A loop tyrosine, just past a helix bearing an aspartate and a glutamine, marks this site on a Streptomyces response regulator transcription factor. The target sequence may cover only one domain, and the binder is an antibody Fv. Structures and effects alike are computed rather than measured, each effect reflecting how a model rates the predicted interface.

Target: MRRTGELTPAERDVLCLLGAGLSNAEIADQLYLSAGTVKAHISRILTRTGCATRVQAAVLAHEAGLLTNRWALP

Starting Fv: VH: EVQLVESGGGLVQPGGSLRLSCAASGFTLSDYGMHWVRQSPGKGLEWVARIRPGNGDTRYADSVKGRFTISADTSKNTAYLQMNSLRAEDTAIYYCSRNLGPINLGFGYWGQGTLVTVSS VL: DIQMTQSPILLSASVGDRVTITCRASQDINIFLAWYQQRTNGSPRLLIYSASNLASGVPSRFSGSRSGTDFTLTISSLQPEDEADYYCQQLILPPYTFGAGTKVEIK

The predicted pose of the binder on its target:
Amino acid sequence: MRRTGELTPAERDVLCLLGAGLSNAEIADQLYLSAGTVKAHISRILTRTGCATRVQAAVLAHEAGLLTNRWALP
Amino acid sequence: EVQLVESGGGLVQPGGSLRLSCAASGFTLSDYGMHWVRQSPGKGLEWVARIRPGNGDTRYADSVKGRFTISADTSKNTAYLQMNSLRAEDTAIYYCSRNLGPINLGFGYWGQGTLVTVSS
Amino acid sequence: DIQMTQSPILLSASVGDRVTITCRASQDINIFLAWYQQRTNGSPRLLIYSASNLASGVPSRFSGSRSGTDFTLTISSLQPEDEADYYCQQLILPPYTFGAGTKVEIK
């Protein structure tokens, strides 16, 4: 459960959208980021959460309840 | 209280130019996506352009690309739409709008609109 | 560009009726769909974001749902103040296209 507690706000946003099934380009557009920045965030998310793959990170987003709130606003 | 107030609309001849302003209050402009949306009887609601003032990210509808420029002055908390080479089909009420939050989920705040008429 | 096909164009209903407005996207937009209300001489007002989330200050009689690329706005019990135009908008990729609108009239 606490595997997502170490993420920055930006990393949590990326993880949420990744779990929703968005492509890197779609994530970038939603967050007003470059595709390169999104790729870097995903790499850091995998490292910090201990996920080996994008699919594992998507499952983590679901288990952490990020998808049940859909897209929480700040 | 979040408020957006558009200004700068008016009557202009085809080929002319106008600059629209969107004065924002109640929030820091650089933290949100800002959009221009226009509305006309013939085309309904049409998204025109966006800017994220904090990083300068801009996007345009193909119908205005190369003719319109969206910009922001964060010191004045104001967004702008510079409209050049205006055409009759650009006639519309122009709204500025802010995303509901810092990401692009919905347009949560709208101004009252400013009318642009392009006619000979 | 992603086209948003909205139906019906005109809906006439009585106070208290359940009203349903549909919007279909020409391609997958995930949940990134918003609904707006626009009263006569007013600006658009956000009702629903992310397909199903009620915006702050919007009455609970409004709800949104998704089935694939089909999206529905429902007003569970139409009120006189709900007479307005309603628009959907996709927000997955620019240009962020709107539906053509649905006019809801009280008969």
């Amino acid at each position: 459960m606490r595997r997502t507690g170490e993420l920055t706000p930006a990393e949590r946003d990326v993880l949420c959208l990744l779990g929703a099934g968005l492509s890197n380009a779609e994530i970038a557009d939603q967050l007003y980021l470059s595709a390169g920045t999104v790729k870097a965030h995903i790499s850091r998310i995998l490292t910090r959460t201990g996920c080996a793959t994008r699919v594992q990170a998507a499952v983590l987003a679901h288990e952490a309840g990020l998808l049940t709130n859909r897209w929480a606003l700040p | 209280e979040v408020q957006l107030v558009e200004s700068g609309g008016g009557l202009v001849q085809p080929g002319g130019s106008l600059r629209l302003s969107c004065a924002a209050s109640g929030f820091t402009l650089s933290d949100y996506g800002m959009h221009w949306v226009r509305q006309s009887p013939g085309k309904g609601l049409e998204w025109v352009a966006r800017i994220r003032p904090g990083n300068g990210d801009t996007r345009y509808a193909d119908s205005v690309k190369g003719r319109f420029t969206i910009s922001a002055d964060t010191s004045k908390n104001t967004a702008y739409l510079q409209m050049n080479s205006l055409r009759a089909e650009d006639t519309a009420i122009y709204y500025c709008s802010r995303n509901l939050g810092p990401i692009n989920l919905g347009f949560g705040y709208w101004g009252q609109g400013t009318l642009v008429t392009v006619s000979s | 560009d992603i086209q948003m096909t909205q139906s019906p164009i005109l809906l006439s209903a009585s106070v208290g009726d359940r009203v349903t407005i549909t919007c279909r996207a020409s391609q997958d937009i995930n949940i990134f769909l918003a609904w707006y209300q626009q009263r006569t001489n007013g600006s658009p007002r956000l009702l629903i974001y992310s397909a199903s989330n009620l915006a702050s200050g919007v009455p609970s009689r409004f709800s949104g749902s998704r089935s694939g690329t089909d999206f529905t706005l429902t007003i569970s019990s139409l009120q006189p103040e709900d007479e307005a135009d309603y628009y959907c908008q996709q927000l997955i990729l620019p240009p962020y296209t709107f539906g053509a609108g649905t006019k809801v009239e009280i008969k």

Numbering is sequential along each chain, not by an antibody scheme. Initially, the heavy chain surrounds target Tyr32, and both chains meet target Asp29 and Gln30. Each round modifies the template, the best design so far.

Round 1 makes light-chain I31V, S50N and L93Y, and predicted affinity decreases. Of the replaced residues, only Leu93 has substantial contacts, against target Glu26 and Asp29. Tyrosine may fit poorly there, but the variant cannot be placed reliably, leaving the cause open.

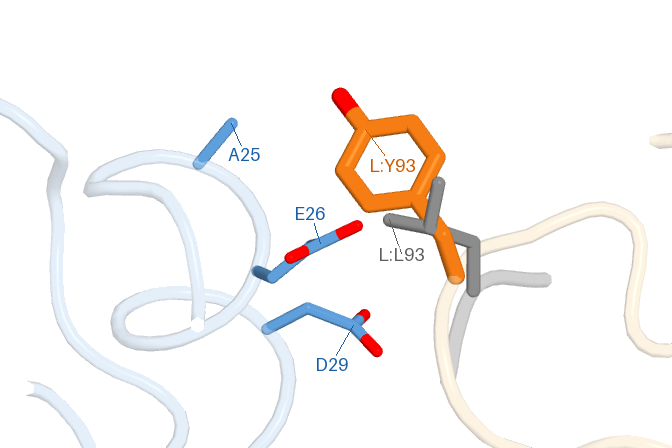
Light-chain L93Y is shown with the old side chain gray, the new one orange and target Ala25, Glu26 and Asp29 blue. Each close-up shows one of several predicted models, with close polar atoms joined by dashes; the text follows the consensus of the predictions, so the two can differ.

Round 2 combines heavy-chain P102M and L105S with light-chain L93R and P94H, and greatly underperforms in silico. In the template, heavy-chain Leu105 lies against target Trp71 and Leu73, while the light-chain pair covers target Glu26 and Asp29. Although arginine might seem suited to that acidic patch, no credible binding arrangement emerges.

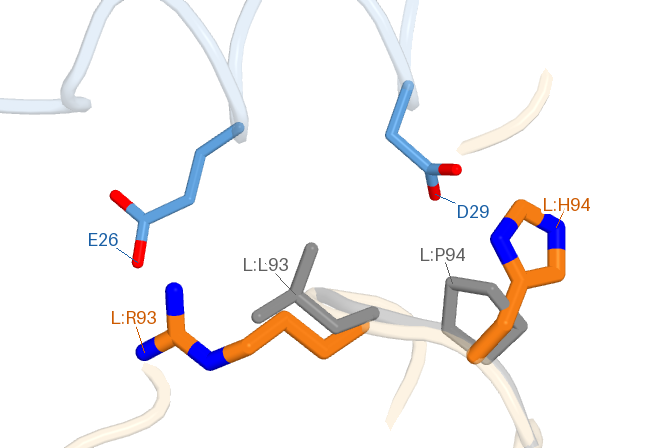
Light-chain L93R and P94H are overlaid on the template's pose beside target Glu26 and Asp29.

In round 3, heavy-chain G101W and L105F with light-chain F32Y are predicted to destabilize the complex severely. Light-chain Phe32 originally rests on target Leu17, Leu22 and Gln30. All three substitutions add bulk, so crowding is plausible, though the resulting structure is too uncertain to show it.

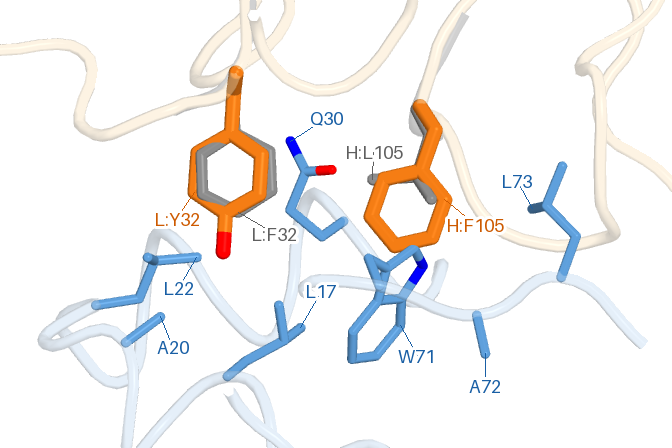
Light-chain F32Y and heavy-chain L105F are overlaid on the template's pose near target Leu17, Leu22, Gln30, Trp71 and Leu73.

Round 4 makes heavy-chain R50L alone, and predicted affinity decreases sharply. This CDR-H2 arginine forms a salt bridge with target Asp29, hydrogen-bonds to its backbone and leans on target Tyr32. Leucine can supply neither polar interaction, which probably explains why the Fv loses its defined placement.

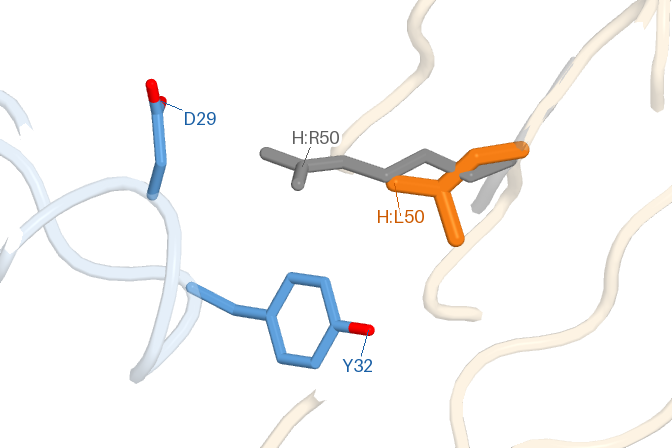
Heavy-chain R50L appears with target Asp29 and Tyr32.

With heavy-chain G33P, round 5 leaves predicted affinity essentially unchanged. Proline in CDR-H1 packs against target Tyr32, which glycine only grazes, but heavy-chain Arg50 loses its bond to the target Asp29 backbone. These effects may cancel, and the template stays.

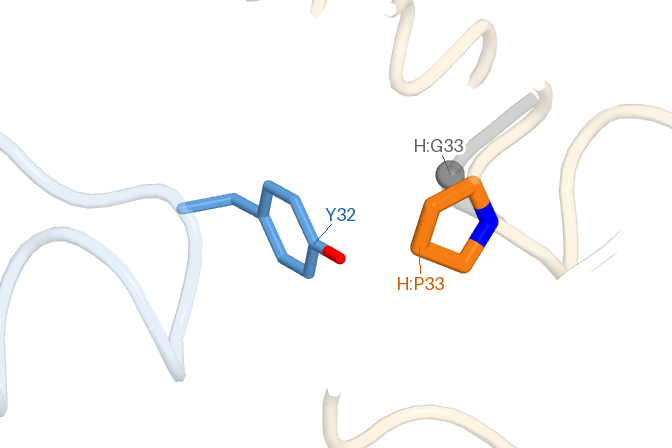
Heavy-chain G33P is drawn beside target Tyr32.

Round 6 introduces heavy-chain D31N and N104P with light-chain N30Q and P94V, and performs about like the template in silico. Heavy-chain Pro104 keeps the packing but loses a backbone hydrogen bond to target Gln30, while light-chain Val94 gains one to target Asp29, possibly an even trade. Contacts at the other two positions are unchanged, and nothing is carried forward.

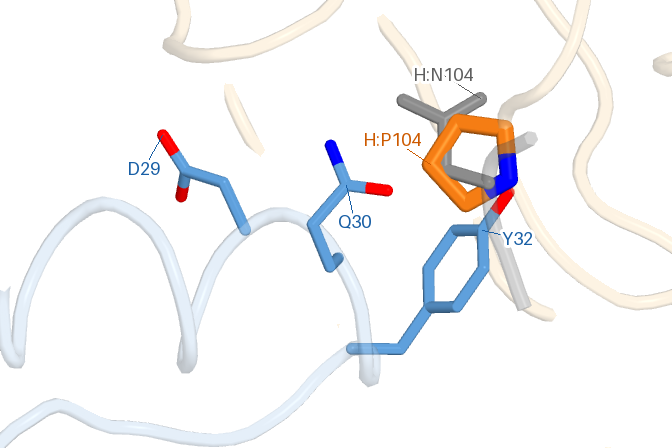
Heavy-chain N104P appears with target Asp29, Gln30 and Tyr32.

Round 7 makes light-chain P94T alone, and predicted affinity increases. Packing against target Asp29 gives way to a backbone hydrogen bond, plausibly because replacing proline frees an amide NH in CDR-L3. Heavy-chain Asn104 also gains a bond to that aspartate. Valine's similar backbone bond in round 6 brings no net gain, so either threonine adds something or the accompanying substitutions mask a benefit. P94T enters the template.

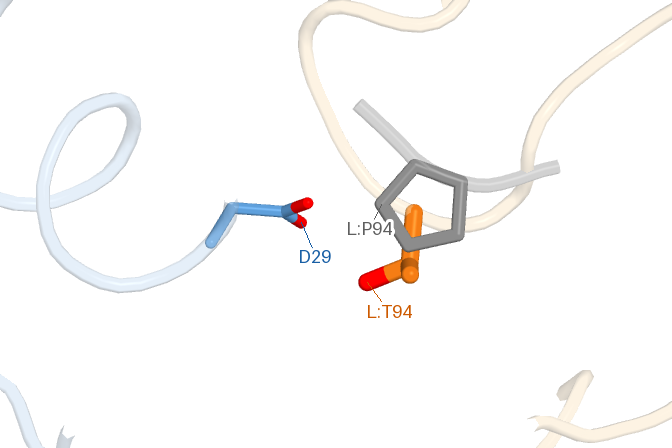
Light-chain P94T is drawn beside target Asp29.

In round 8, heavy-chain G33A, R52W, R59K and P102Y are predicted to stabilize the complex. Ala33 and Tyr102 turn glancing contacts with target Tyr32 into packing, and Trp52 takes over arginine's contact with it. Tyr102 also meets target Leu31 and bonds through its backbone to target Tyr32. A fuller enclosure of that ring may outweigh losing Arg59's bonds to target Asp29 and Leu33. No substitution can be credited alone, and all four join the template.

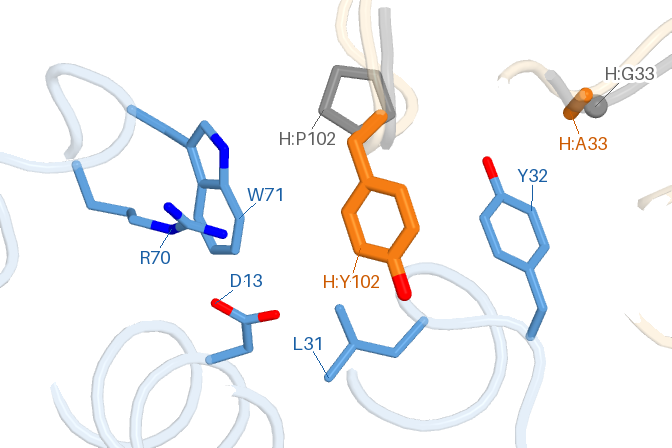
Heavy-chain P102Y and G33A appear with target Asp13, Leu31, Tyr32, Arg70 and Trp71.

Round 9 pairs heavy-chain W52H and N99V with light-chain N30L and I92N, giving a variant far less likely to bind, by the model. Heavy-chain Asn99 hydrogen-bonds to target Tyr32, and light-chain Asn30 to the target Ala20 backbone. Their aliphatic replacements cannot, which may contribute, although no dependable structure is available.

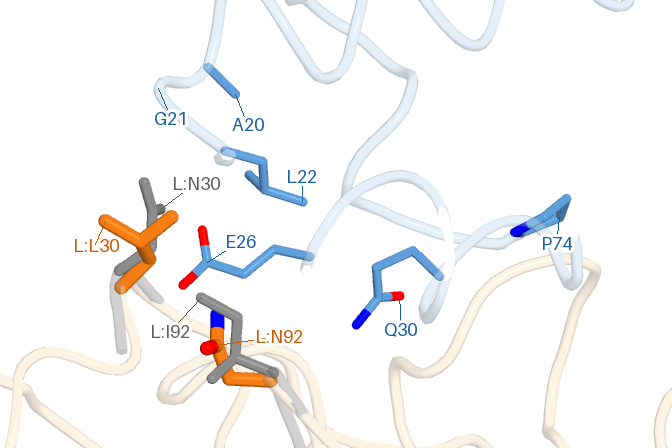
Light-chain I92N and N30L are shown near target Ala20, Leu22, Glu26 and Gln30.

Heavy-chain D57I, in round 10, greatly underperforms in silico. This CDR-H2 position trades contact with target Tyr32 for Leu33. Elsewhere, CDR-H3 loses packing on target Gln30 and Leu31, and light-chain Ile92 loses its bond to Gln30. The branched side chain may disturb the wider fit, despite a new salt bridge from heavy-chain Lys59 to target Asp29.

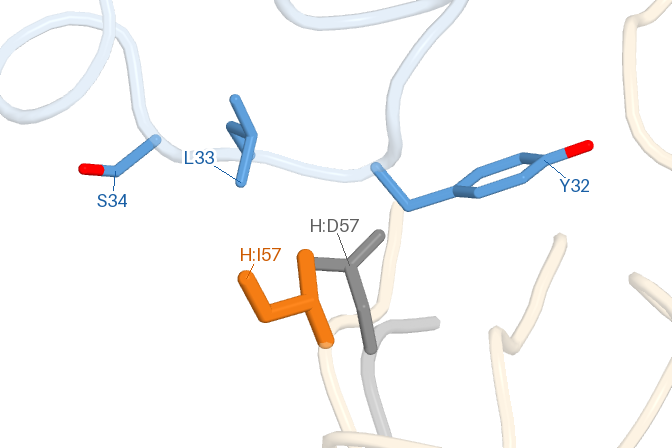
Heavy-chain D57I appears with target Tyr32, Leu33 and Ser34.

Round 11 makes heavy-chain I103T and N104Q with light-chain N30L, and predicted affinity decreases steeply. Both CDR-H3 residues originally contact target Gln30, with Ile103 also reaching target Trp71. The variant's placement is uncertain, but reduced hydrophobic packing and loss of the bond to target Ala20 are possible causes.

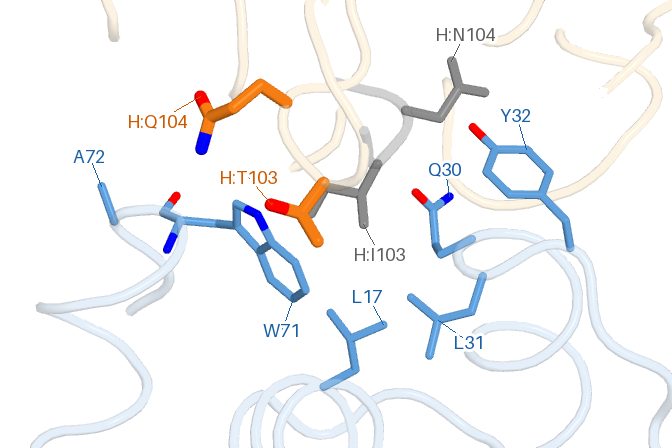
Heavy-chain I103T and N104Q are overlaid on the template's pose near target Gln30, Leu31, Tyr32 and Trp71.

In round 12, heavy-chain I103A and L105Y with light-chain Y96T are predicted to destabilize the complex greatly. Alanine removes most of the side chain touching target Gln30 and Trp71, and threonine is probably too short to reproduce Tyr96's hydrogen bond to target Asp29. The model finds no convincing complex.

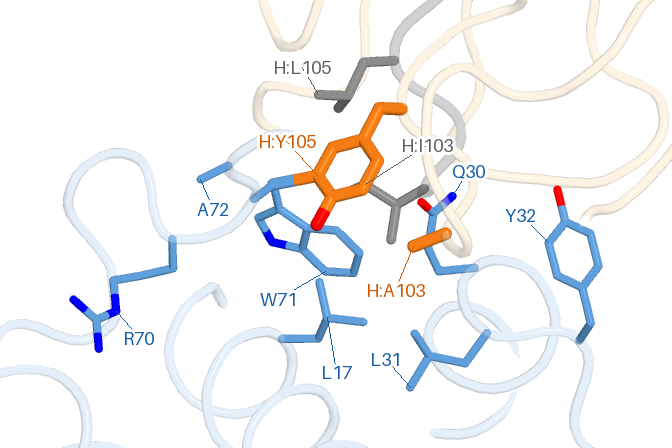
Heavy-chain I103A and L105Y are drawn near target Leu17, Gln30, Arg70 and Trp71.

Round 13 combines heavy-chain D57H and Y102T with light-chain L91E and L93A, and is much less likely to bind, by the model. The Fv shifts, and heavy-chain Thr102 bonds to target Arg70 instead of covering Leu31 and Tyr32. Heavy-chain His57 and light-chain Ala93 merely brush the target, suggesting that lost packing in both chains contributes.

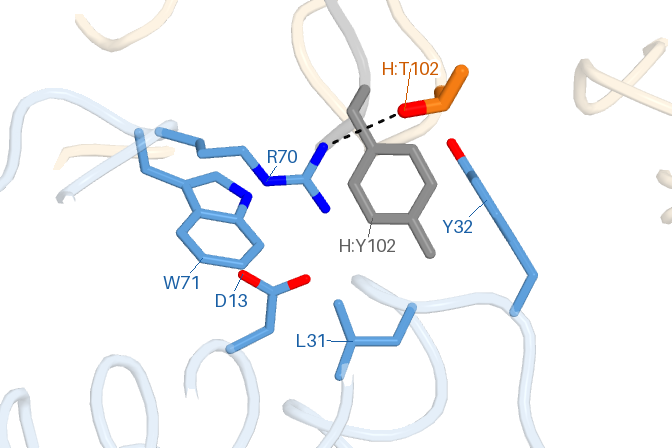
Heavy-chain Y102T appears with target Asp13, Leu31, Tyr32, Arg70 and Trp71.

Round 14 makes heavy-chain D57Y alone, and predicted affinity decreases. Contact moves from target Tyr32 to Leu33 and Ser34, apparently a poor exchange in this template, though less costly than with isoleucine.

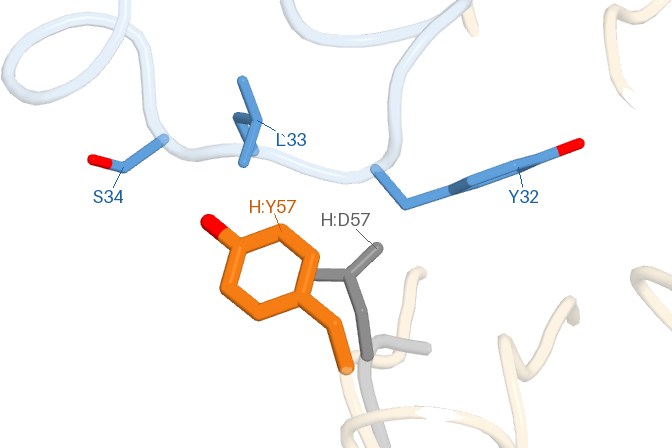
Heavy-chain D57Y is shown beside target Tyr32, Leu33 and Ser34.

Round 16 combines heavy-chain D57Y and L105P with light-chain S50L, and outperforms the template in silico. Tyr57 again lies against target Leu33 and Ser34. Pro105 grazes target Gln30 where leucine grazes Trp71, and light-chain position 50 has no persistent contact before or after. Heavy-chain Lys59 gains a salt bridge to target Asp29 and CDR-L3 gains packing, while CDR-H3 loses two backbone hydrogen bonds. Since D57Y alone is unfavorable, one or both companions must matter, perhaps by reshaping the loops, but their direct contacts do not explain it. All three are kept.

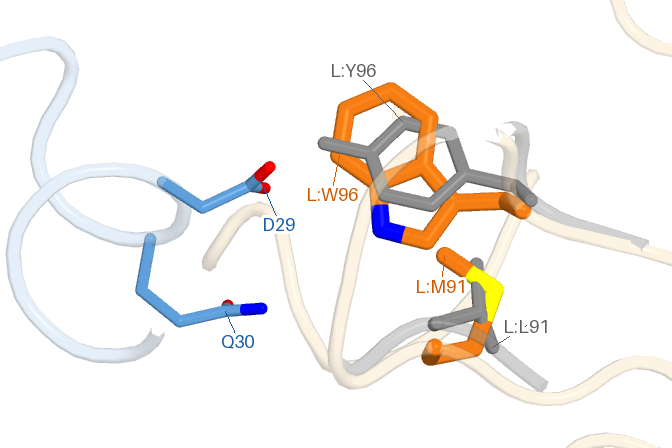
Light-chain Y96W and L91M are overlaid on the template's pose near target Asp29 and Gln30.

That pair belongs to round 15, which precedes round 16 and starts from the round 8 template: heavy-chain N55T with light-chain L91M and Y96W greatly underperforms in silico and is not kept. The replaced residues hydrogen-bond to target Tyr32, Gln30 and Asp29, respectively. Disrupting these bonds may be responsible, although the variant has no reliable placement.

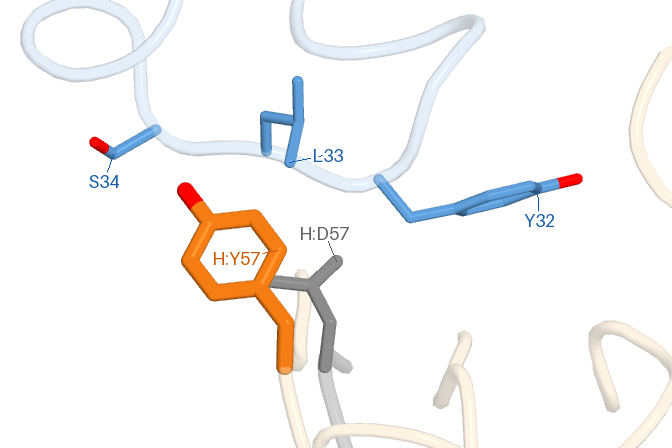
Heavy-chain D57Y of round 16 appears with target Tyr32, Leu33 and Ser34.

The best design overall comes from round 16, with predicted affinity far above the start. It carries heavy-chain G33A, R52W, D57Y, R59K, P102Y and L105P, and light-chain S50L and P94T.

Final Fv: VH: EVQLVESGGGLVQPGGSLRLSCAASGFTLSDYAMHWVRQSPGKGLEWVARIWPGNGYTKYADSVKGRFTISADTSKNTAYLQMNSLRAEDTAIYYCSRNLGYINPGFGYWGQGTLVTVSS VL: DIQMTQSPILLSASVGDRVTITCRASQDINIFLAWYQQRTNGSPRLLIYLASNLASGVPSRFSGSRSGTDFTLTISSLQPEDEADYYCQQLILTPYTFGAGTKVEIK

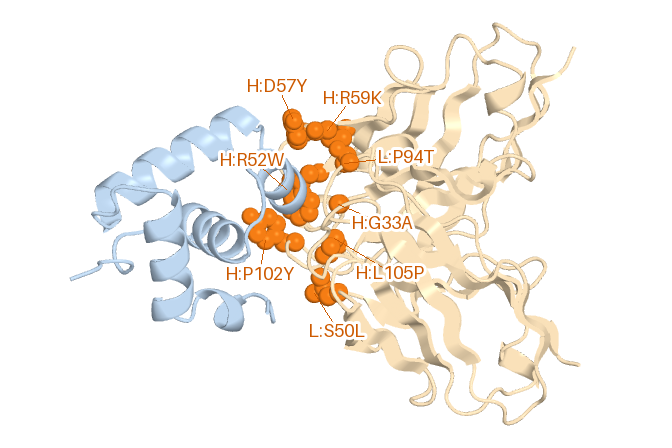
The final complex shows the target in pale blue, the binder in pale orange and side chains differing from the start as orange spheres.

The predictions favor enclosing target Tyr32 with small heavy-chain Ala33 and aromatic Trp52 and Tyr102, while heavy-chain Asn55 and Asn99 supply hydrogen bonds. At target Asp29, they favor positive charge and hydrogen-bond donors: heavy-chain Arg50 and light-chain Thr94, each supported by a single substitution, joined by heavy-chain Lys59. Hydrophobic light-chain Phe32, Ile92 and Leu93 cover target Leu22 and the adjoining helix, and heavy-chain Ile103 meets target Trp71.

The predictions disfavor replacing heavy-chain Arg50 with leucine, as well as combinations that remove hydrogen-bonding side chains or shrink the packing residues. At heavy-chain position 57, isoleucine and tyrosine are each unfavorable alone, and tyrosine is favored only in combination with heavy-chain L105P and light-chain S50L.